# Side-chain replacements in a minibinder against a bacterial Ig-like domain protein

## The starting design and its pose

The starting design was a 78-residue minibinder that lay along a strand of its target, a bacterial pesticidal crystal protein Cry22Aa Ig-like domain-containing protein. All structures and effects on binding described here were computed, not measured.

Target sequence: MNKLLQSLSALGVSATLVTPNLNADATTNTTPQIKGANDIVIKKGQDYNLLNGISAFDKEDGDLTDKIKVDGQIDTSKSGKYQIKYHVTDSDGAIKISTRYIEVK

Starting design: SNDDDPPDEVTFGFGPSKALRKLAKILMKYPYDETDKIAEEMIKVLSEDELIEVLKEMERQMGGTKFFKEILRKVLAN

Modelled complex:
């Protein structure tokens, strides 16, 4: 615990860590992207497929849409805000988690 | 605003460490408003060295958010 406290004390005053630069082409090309996971509003009783309009792409792997995993669920019969997470891992092990809120009115 | 909102995107770049993969699984499992459960799981499954690593990375990505400040406070309280 002393090591943890000592290391974490620097977080309160440290500038943002500068990540070591990997080869820029390799680094920028390995991070997956998820599209379509924006917040939306749907009507009570409306059927909604959580994967509708959701896609994933990685510059080196190409289309990763079939690899997307979804966590969370909505009950379209009940008004409320529902948190849905989409995540994908590319072939290099890089991970993207995208979070959206779906409001049922 | 953004300071009150949890992060929209979390990214772990090429070849994430064992510690970062553990963090990613925790963040996938729990809603972000369940910060007690997230912090408890982090303490349970991450060693002290792993906690240091993941908290530094969380600070880098989301250090200005209420979410990160709550996680940090709860981890340090244990």

The backbones of binder Asp8, Val10, Phe12 and Gly15 formed hydrogen bonds with those of target Thr99, Ile97, Ile95 and Asp92, respectively. Beside this pairing, the end of binder helix 1 and the following loop met target Gln83, Lys85, His87 and Ile97. Binder helices 3 and 4 rested against a helix near the target's N-terminus, around Leu4, Leu5 and Leu8.

## The paired strand and the neighbouring sheet surface

The first mutant changed binder Phe12 to Leu. The phenylalanine had lain against target Ile95 and paired with its backbone. This mutant was predicted to bind worse, and the starting design remained the incumbent, the best design so far. No reliable pose was obtained, although one possibility is that leucine covered Ile95 less well than the broad, flat ring.

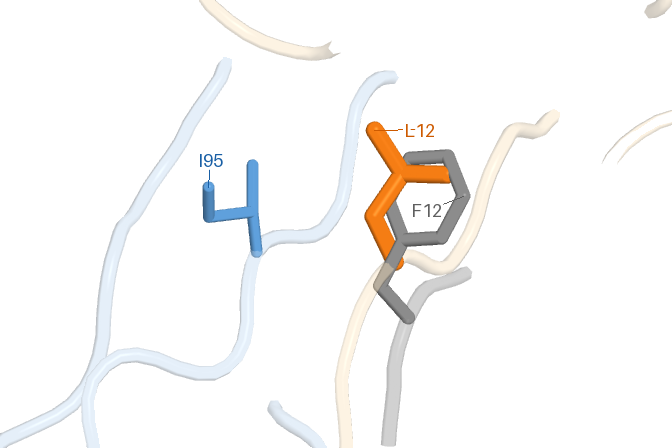
Binder Phe12 to Leu beside target Ile95, with the old side chain in gray, the new one in orange and the target in blue. Throughout, dashed lines are the polar contacts of just the one model drawn; the discussion ignores those that don't recur across predictions.

Binder Glu9, which touched and hydrogen-bonded to target Ser98, was next changed to Val. The predicted effect was negative, and glutamate was retained. The mutant could not be placed on the target with confidence. Valine generally suits strands, but its side chain cannot accept a hydrogen bond, which may have mattered opposite a serine.

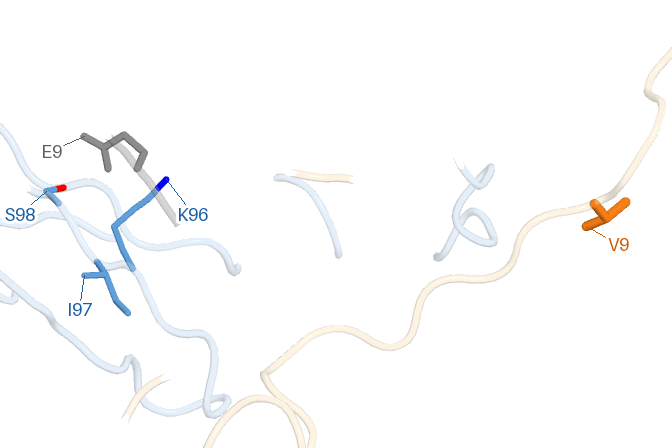
Binder Glu9 to Val, overlaid on the earlier pose, with target Lys96, Ile97 and Ser98.

The replacement of Met28 to Leu altered a residue of binder helix 1 that rested on target His87 and Ile97. The modelled interaction became much stronger, and this mutant became the incumbent. Leu28 kept both contacts and also reached target Lys85. Elsewhere, binder Glu9 gained a salt bridge with target Lys96, while helix 3 lost contacts with target Lys3 and Ser7. The branched, less flexible leucine probably fitted this patch of sheet more snugly.

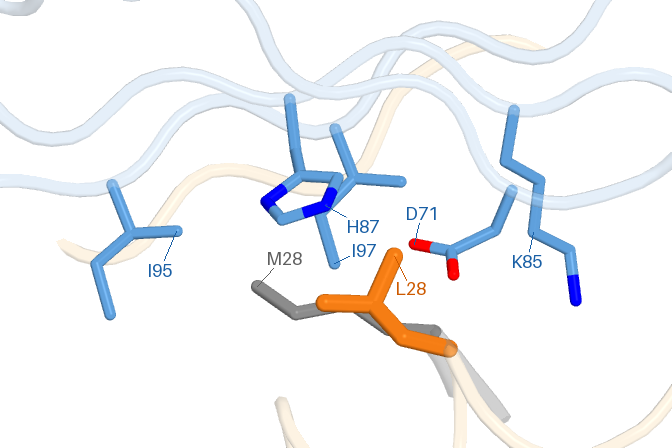
Binder Met28 to Leu among target Asp71, Lys85, His87, Ile95 and Ile97.

With Leu28 in place, binder Asp8 was changed to Met. This loop residue had engaged target Thr99 through a backbone hydrogen bond. Predicted binding was essentially unchanged, so the replacement was not kept. Methionine preserved the bond and lay against target Thr99 and Tyr101, and helix 3 gained contacts, but the salt bridge from binder Glu9 to target Lys96 disappeared. These gains and losses may have cancelled.

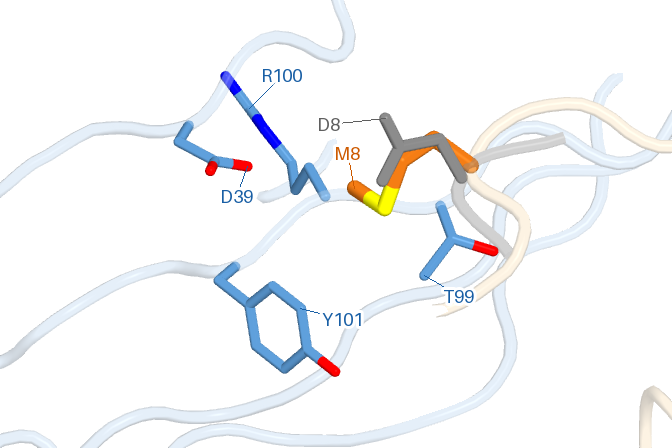
Binder Asp8 to Met with target Asp39, Thr99, Arg100 and Tyr101.

Changing Phe12 to Tyr added a hydroxyl to the binder ring that covered target Ile95. The mutant was predicted to bind far more weakly than the incumbent. Its strand slipped by two residues, so that binder Tyr12 paired with target Ile97 and binder Val10 with target Thr99, displacing binder Asp8. The shift suggested that the original site accommodated the longer, more polar side chain poorly.

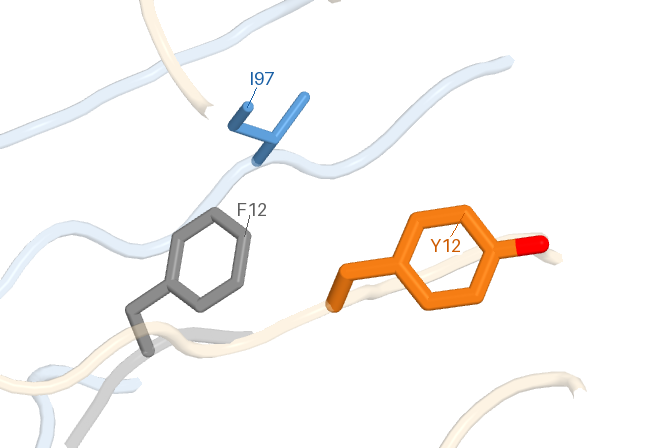
Binder Phe12 to Tyr near target Ile97, with the old binder overlaid on the new pose.

## The loop after helix 1

Binder Tyr30, whose backbone formed a hydrogen bond with target Lys85, was changed to Asn. The modelled interaction weakened, and tyrosine stayed. Asn30 made the same backbone bond, so the contacts did not explain the result. The ring might have helped to shape the binder's own loop.

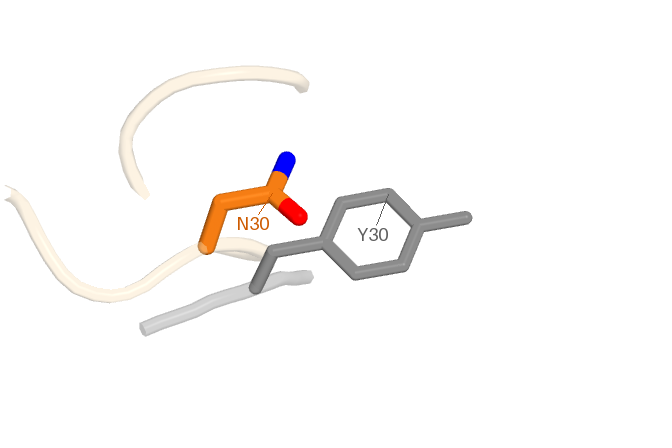
Binder Tyr30 to Asn, with no target residue near enough to be drawn.

In the same loop, Tyr32 to Gln replaced a binder residue that lay across target Gln83, Lys85 and Thr99 and bonded to Gln83 through its backbone. The predicted effect was strongly negative, and the incumbent stood. No dependable pose emerged. Glutamine presumably could not supply the wide surface with which the ring had spanned neighbouring target strands.

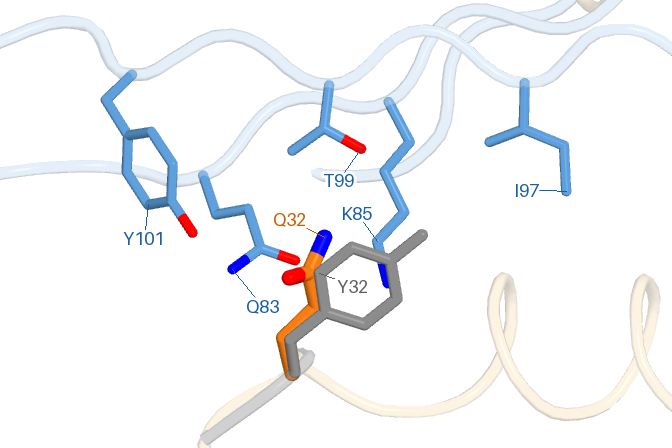
Binder Tyr32 to Gln, overlaid on the earlier pose, with target Gln83, Lys85, Ile97, Thr99 and Tyr101.

## Helix 3 and the loops flanking the strand

Glu59, in binder helix 3, only grazed target Leu11 and was changed to Tyr. The mutant was predicted to bind about as well as the incumbent and was set aside. The ring settled against target Leu11 and Val13, and binder Ile52 reached target Lys3, but binder Leu76 lost touch with target Leu5. Packing seemed to have been redistributed with no net benefit.

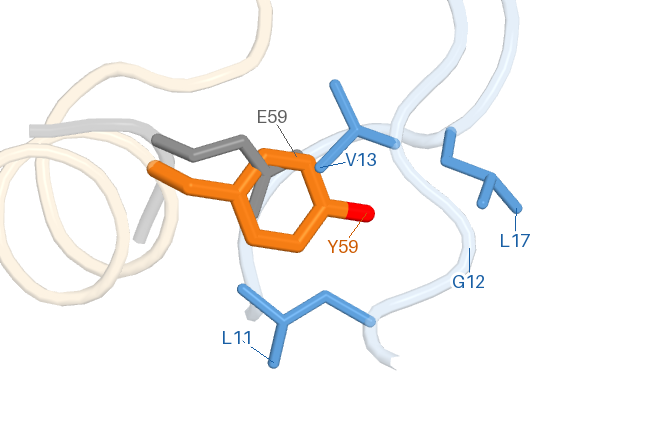
Binder Glu59 to Tyr with target Leu11, Gly12, Val13 and Leu17.

Another mutant, Glu59 to Gln, removed the charge from the same binder residue at the fringe of target Leu11. The predicted effect was neutral, leaving the incumbent in place. Glutamine contacted target Leu11 and Ser14, and binder Ile52 regained target Ser7, while binder Leu76 again parted from target Leu5. Closer contact at this edge appeared to be worth little.

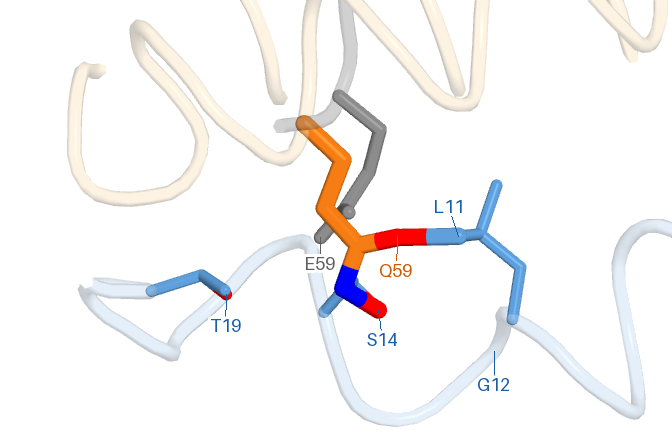
Binder Glu59 to Gln with target Leu11, Gly12, Ser14 and Thr19.

The replacement of Asp8 to Arg reversed the charge of the binder residue whose backbone paired with target Thr99. This mutant was predicted to bind more tightly and took over as the incumbent. Arg8 kept the pairing, lay against target Tyr101 and formed a salt bridge with target Asp39. Binder Pro6 lost its contact with Tyr101, and binder Glu9 its bridge to target Lys96. Because methionine had also reached Tyr101 without benefit, the new charge pair was the likeliest source of the gain.

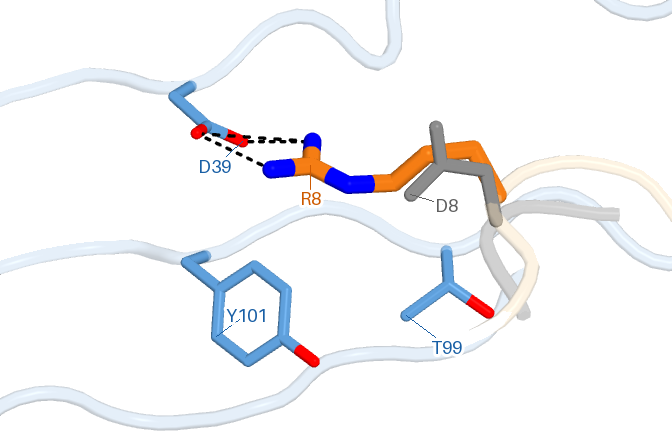
Binder Asp8 to Arg with target Asp39, Thr99 and Tyr101.

In the design carrying Arg8 and Leu28, binder Ile52 was changed to Val. The isoleucine had touched target Leu4, Ser7 and Leu8 from helix 3. The modelled interaction held steady, and the replacement was not carried forward. The shorter valine touched only Ser7, which implied that packing on the two leucines from this position contributed little.

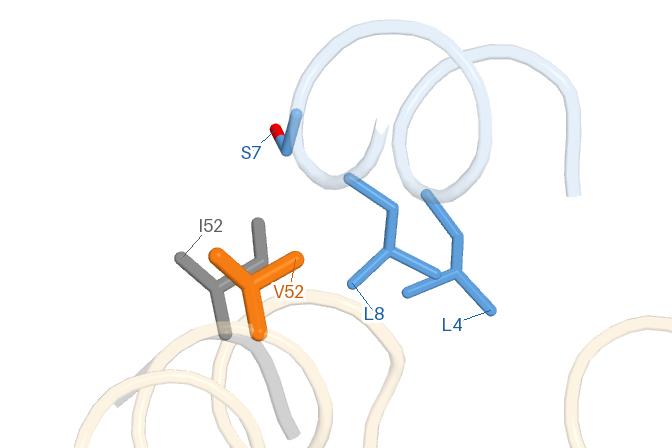
Binder Ile52 to Val facing target Leu4, Ser7 and Leu8.

Binder Phe14, in the loop after the strand, had rested against target Thr30 and Asp92 and was changed to Lys. The predicted effect was positive, making this mutant the incumbent. Lys14 stayed against Asp92 and gave up Thr30. A positive, flexible side chain plausibly suited the acidic neighbour better than a hydrophobic ring did, although no salt bridge was seen.

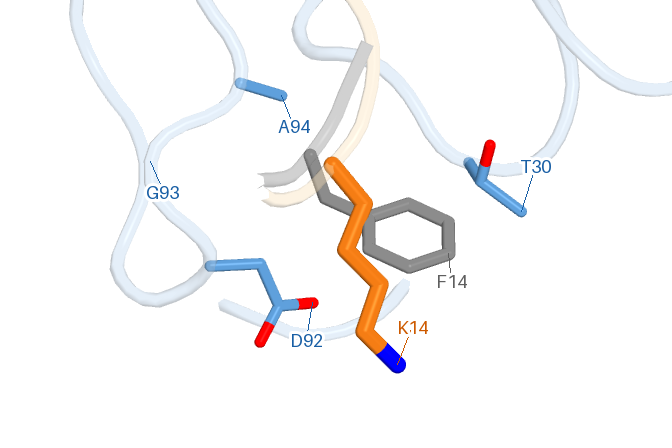
Binder Phe14 to Lys with target Thr30, Asp92, Gly93 and Ala94.

## The strand and the far end of helix 3

Phe12 to Tyr was tested again, now in the binder carrying Arg8, Lys14 and Leu28, where the phenylalanine still covered and paired with target Ile95. The modelled interaction became far weaker, and phenylalanine was kept. This time no trustworthy pose was found. A similar penalty in two backgrounds pointed to the hydroxyl itself as the likely cause.

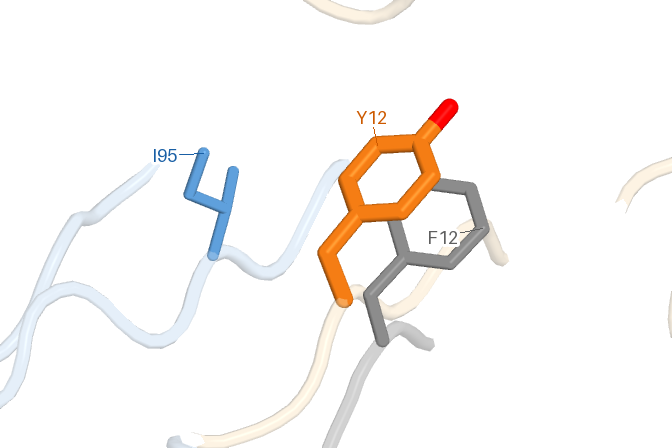
Binder Phe12 to Tyr beside target Ile95.

Binder Glu59, which in this incumbent lightly brushed target Ser14 and Ala15, was changed to Lys. The mutant was predicted to bind neither better nor worse and was not adopted. Lysine lay against target Leu11. With acidic, aromatic, neutral polar and basic residues all faring alike, the position seemed to be peripheral.

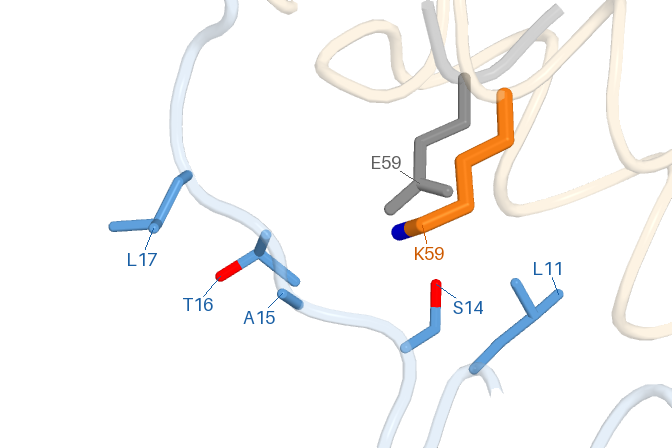
Binder Glu59 to Lys with target Leu11, Ser14, Ala15, Thr16 and Leu17.

One helical turn away, Lys56 to Ser shortened a binder side chain that made only glancing contact with target Leu11. Predicted binding stayed about level, and the incumbent was retained. Serine was similarly marginal to Leu11, while binder Glu48 gained a hydrogen bond to the backbone of target Leu4. The lysine had probably done little at the interface.

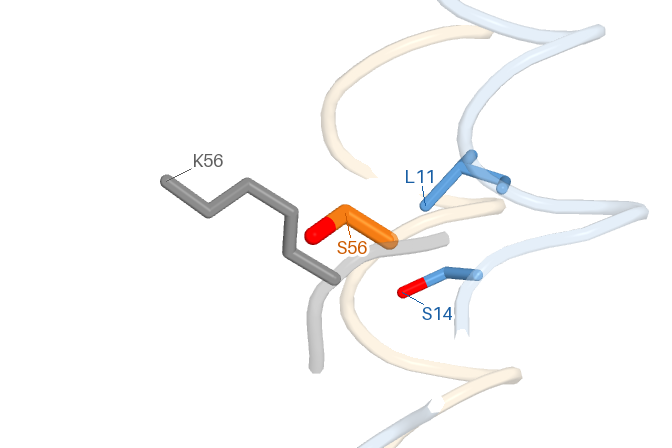
Binder Lys56 to Ser near target Leu11 and Ser14.

On the binder strand, Glu9 to Lys reversed the charge of the residue that touched and hydrogen-bonded to target Ser98. The mutant was predicted to bind more weakly and was dropped. Lys9 lost the bond and scarcely reached target Ile97 and Ser98. New contacts from binder Glu48, Asp49 and Leu72 to target Leu4, Lys3 and Leu11, respectively, did not compensate. Like valine, lysine lacks a side-chain hydrogen-bond acceptor, which could explain both results, and nearby target Lys96 may also have repelled it.

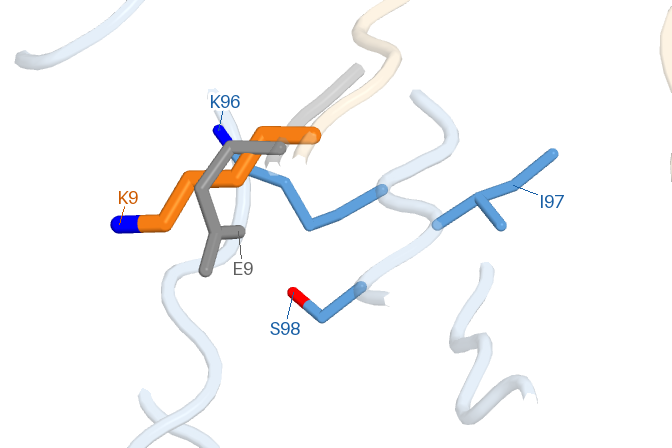
Binder Glu9 to Lys with target Lys96, Ile97 and Ser98.

Changing Phe12 to Val put a small, branched residue where the binder had covered target Ile95 and bonded to its backbone. The predicted effect was large and negative, so the incumbent remained. The mutant's placement was too uncertain for contacts to be assigned. Together with the leucine result, this suggested that hydrophobicity was insufficient without the size and shape of the ring.

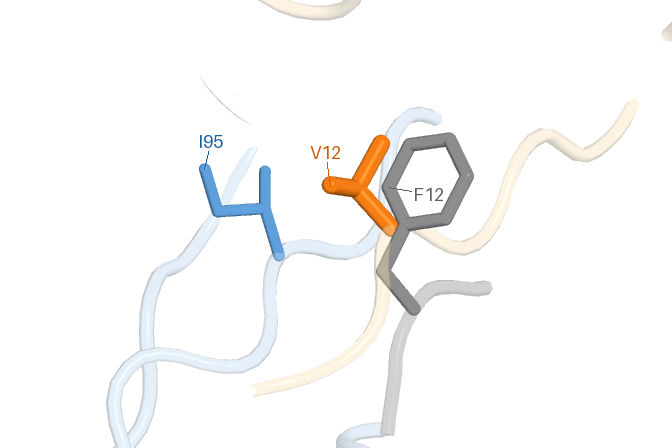
Binder Phe12 to Val beside target Ile95.

## The interface as a whole

The best design of the series combined Met28 to Leu, Asp8 to Arg and Phe14 to Lys. It was predicted to bind far better than the starting design, and its interface was modelled with confidence.

Final design: SNDDDPPREVTFGKGPSKALRKLAKILLKYPYDETDKIAEEMIKVLSEDELIEVLKEMERQMGGTKFFKEILRKVLAN

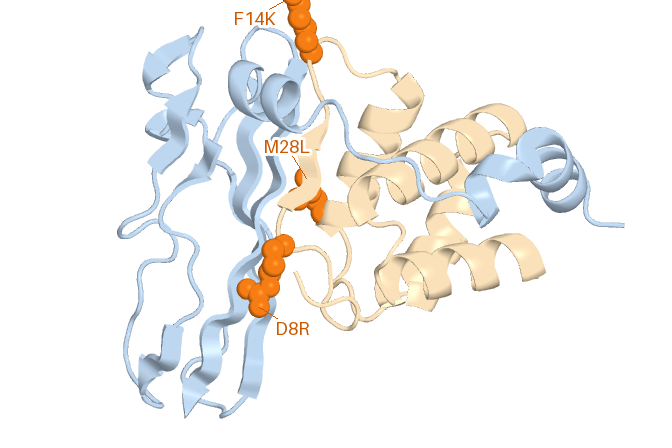
The final complex, with the target in pale blue, the binder in pale orange and the side chains that differ from the start as orange spheres.

The predictions favored a binder that paired its backbone with the target from Asp92 to Thr99 and covered the adjacent sheet with well-fitted side chains. These were phenylalanine at binder position 12 over target Ile95, leucine at 28 against target Lys85, His87 and Ile97, and tyrosine at 32 across target Gln83, Lys85 and Thr99. Glutamate was preferred at position 9, opposite target Ser98, and tyrosine over asparagine at 30. At the two ends of the strand, basic residues were favored near the target's acidic loops, with binder Arg8 at Asp39 and binder Lys14 at Asp92.

The predictions argued against an aliphatic residue or tyrosine at binder position 12, valine or lysine at 9, and amides in place of the rings at 30 and 32. The replacements at positions 52, 56 and 59 of helix 3 were tolerated, but added contact there brought no predicted gain in binding.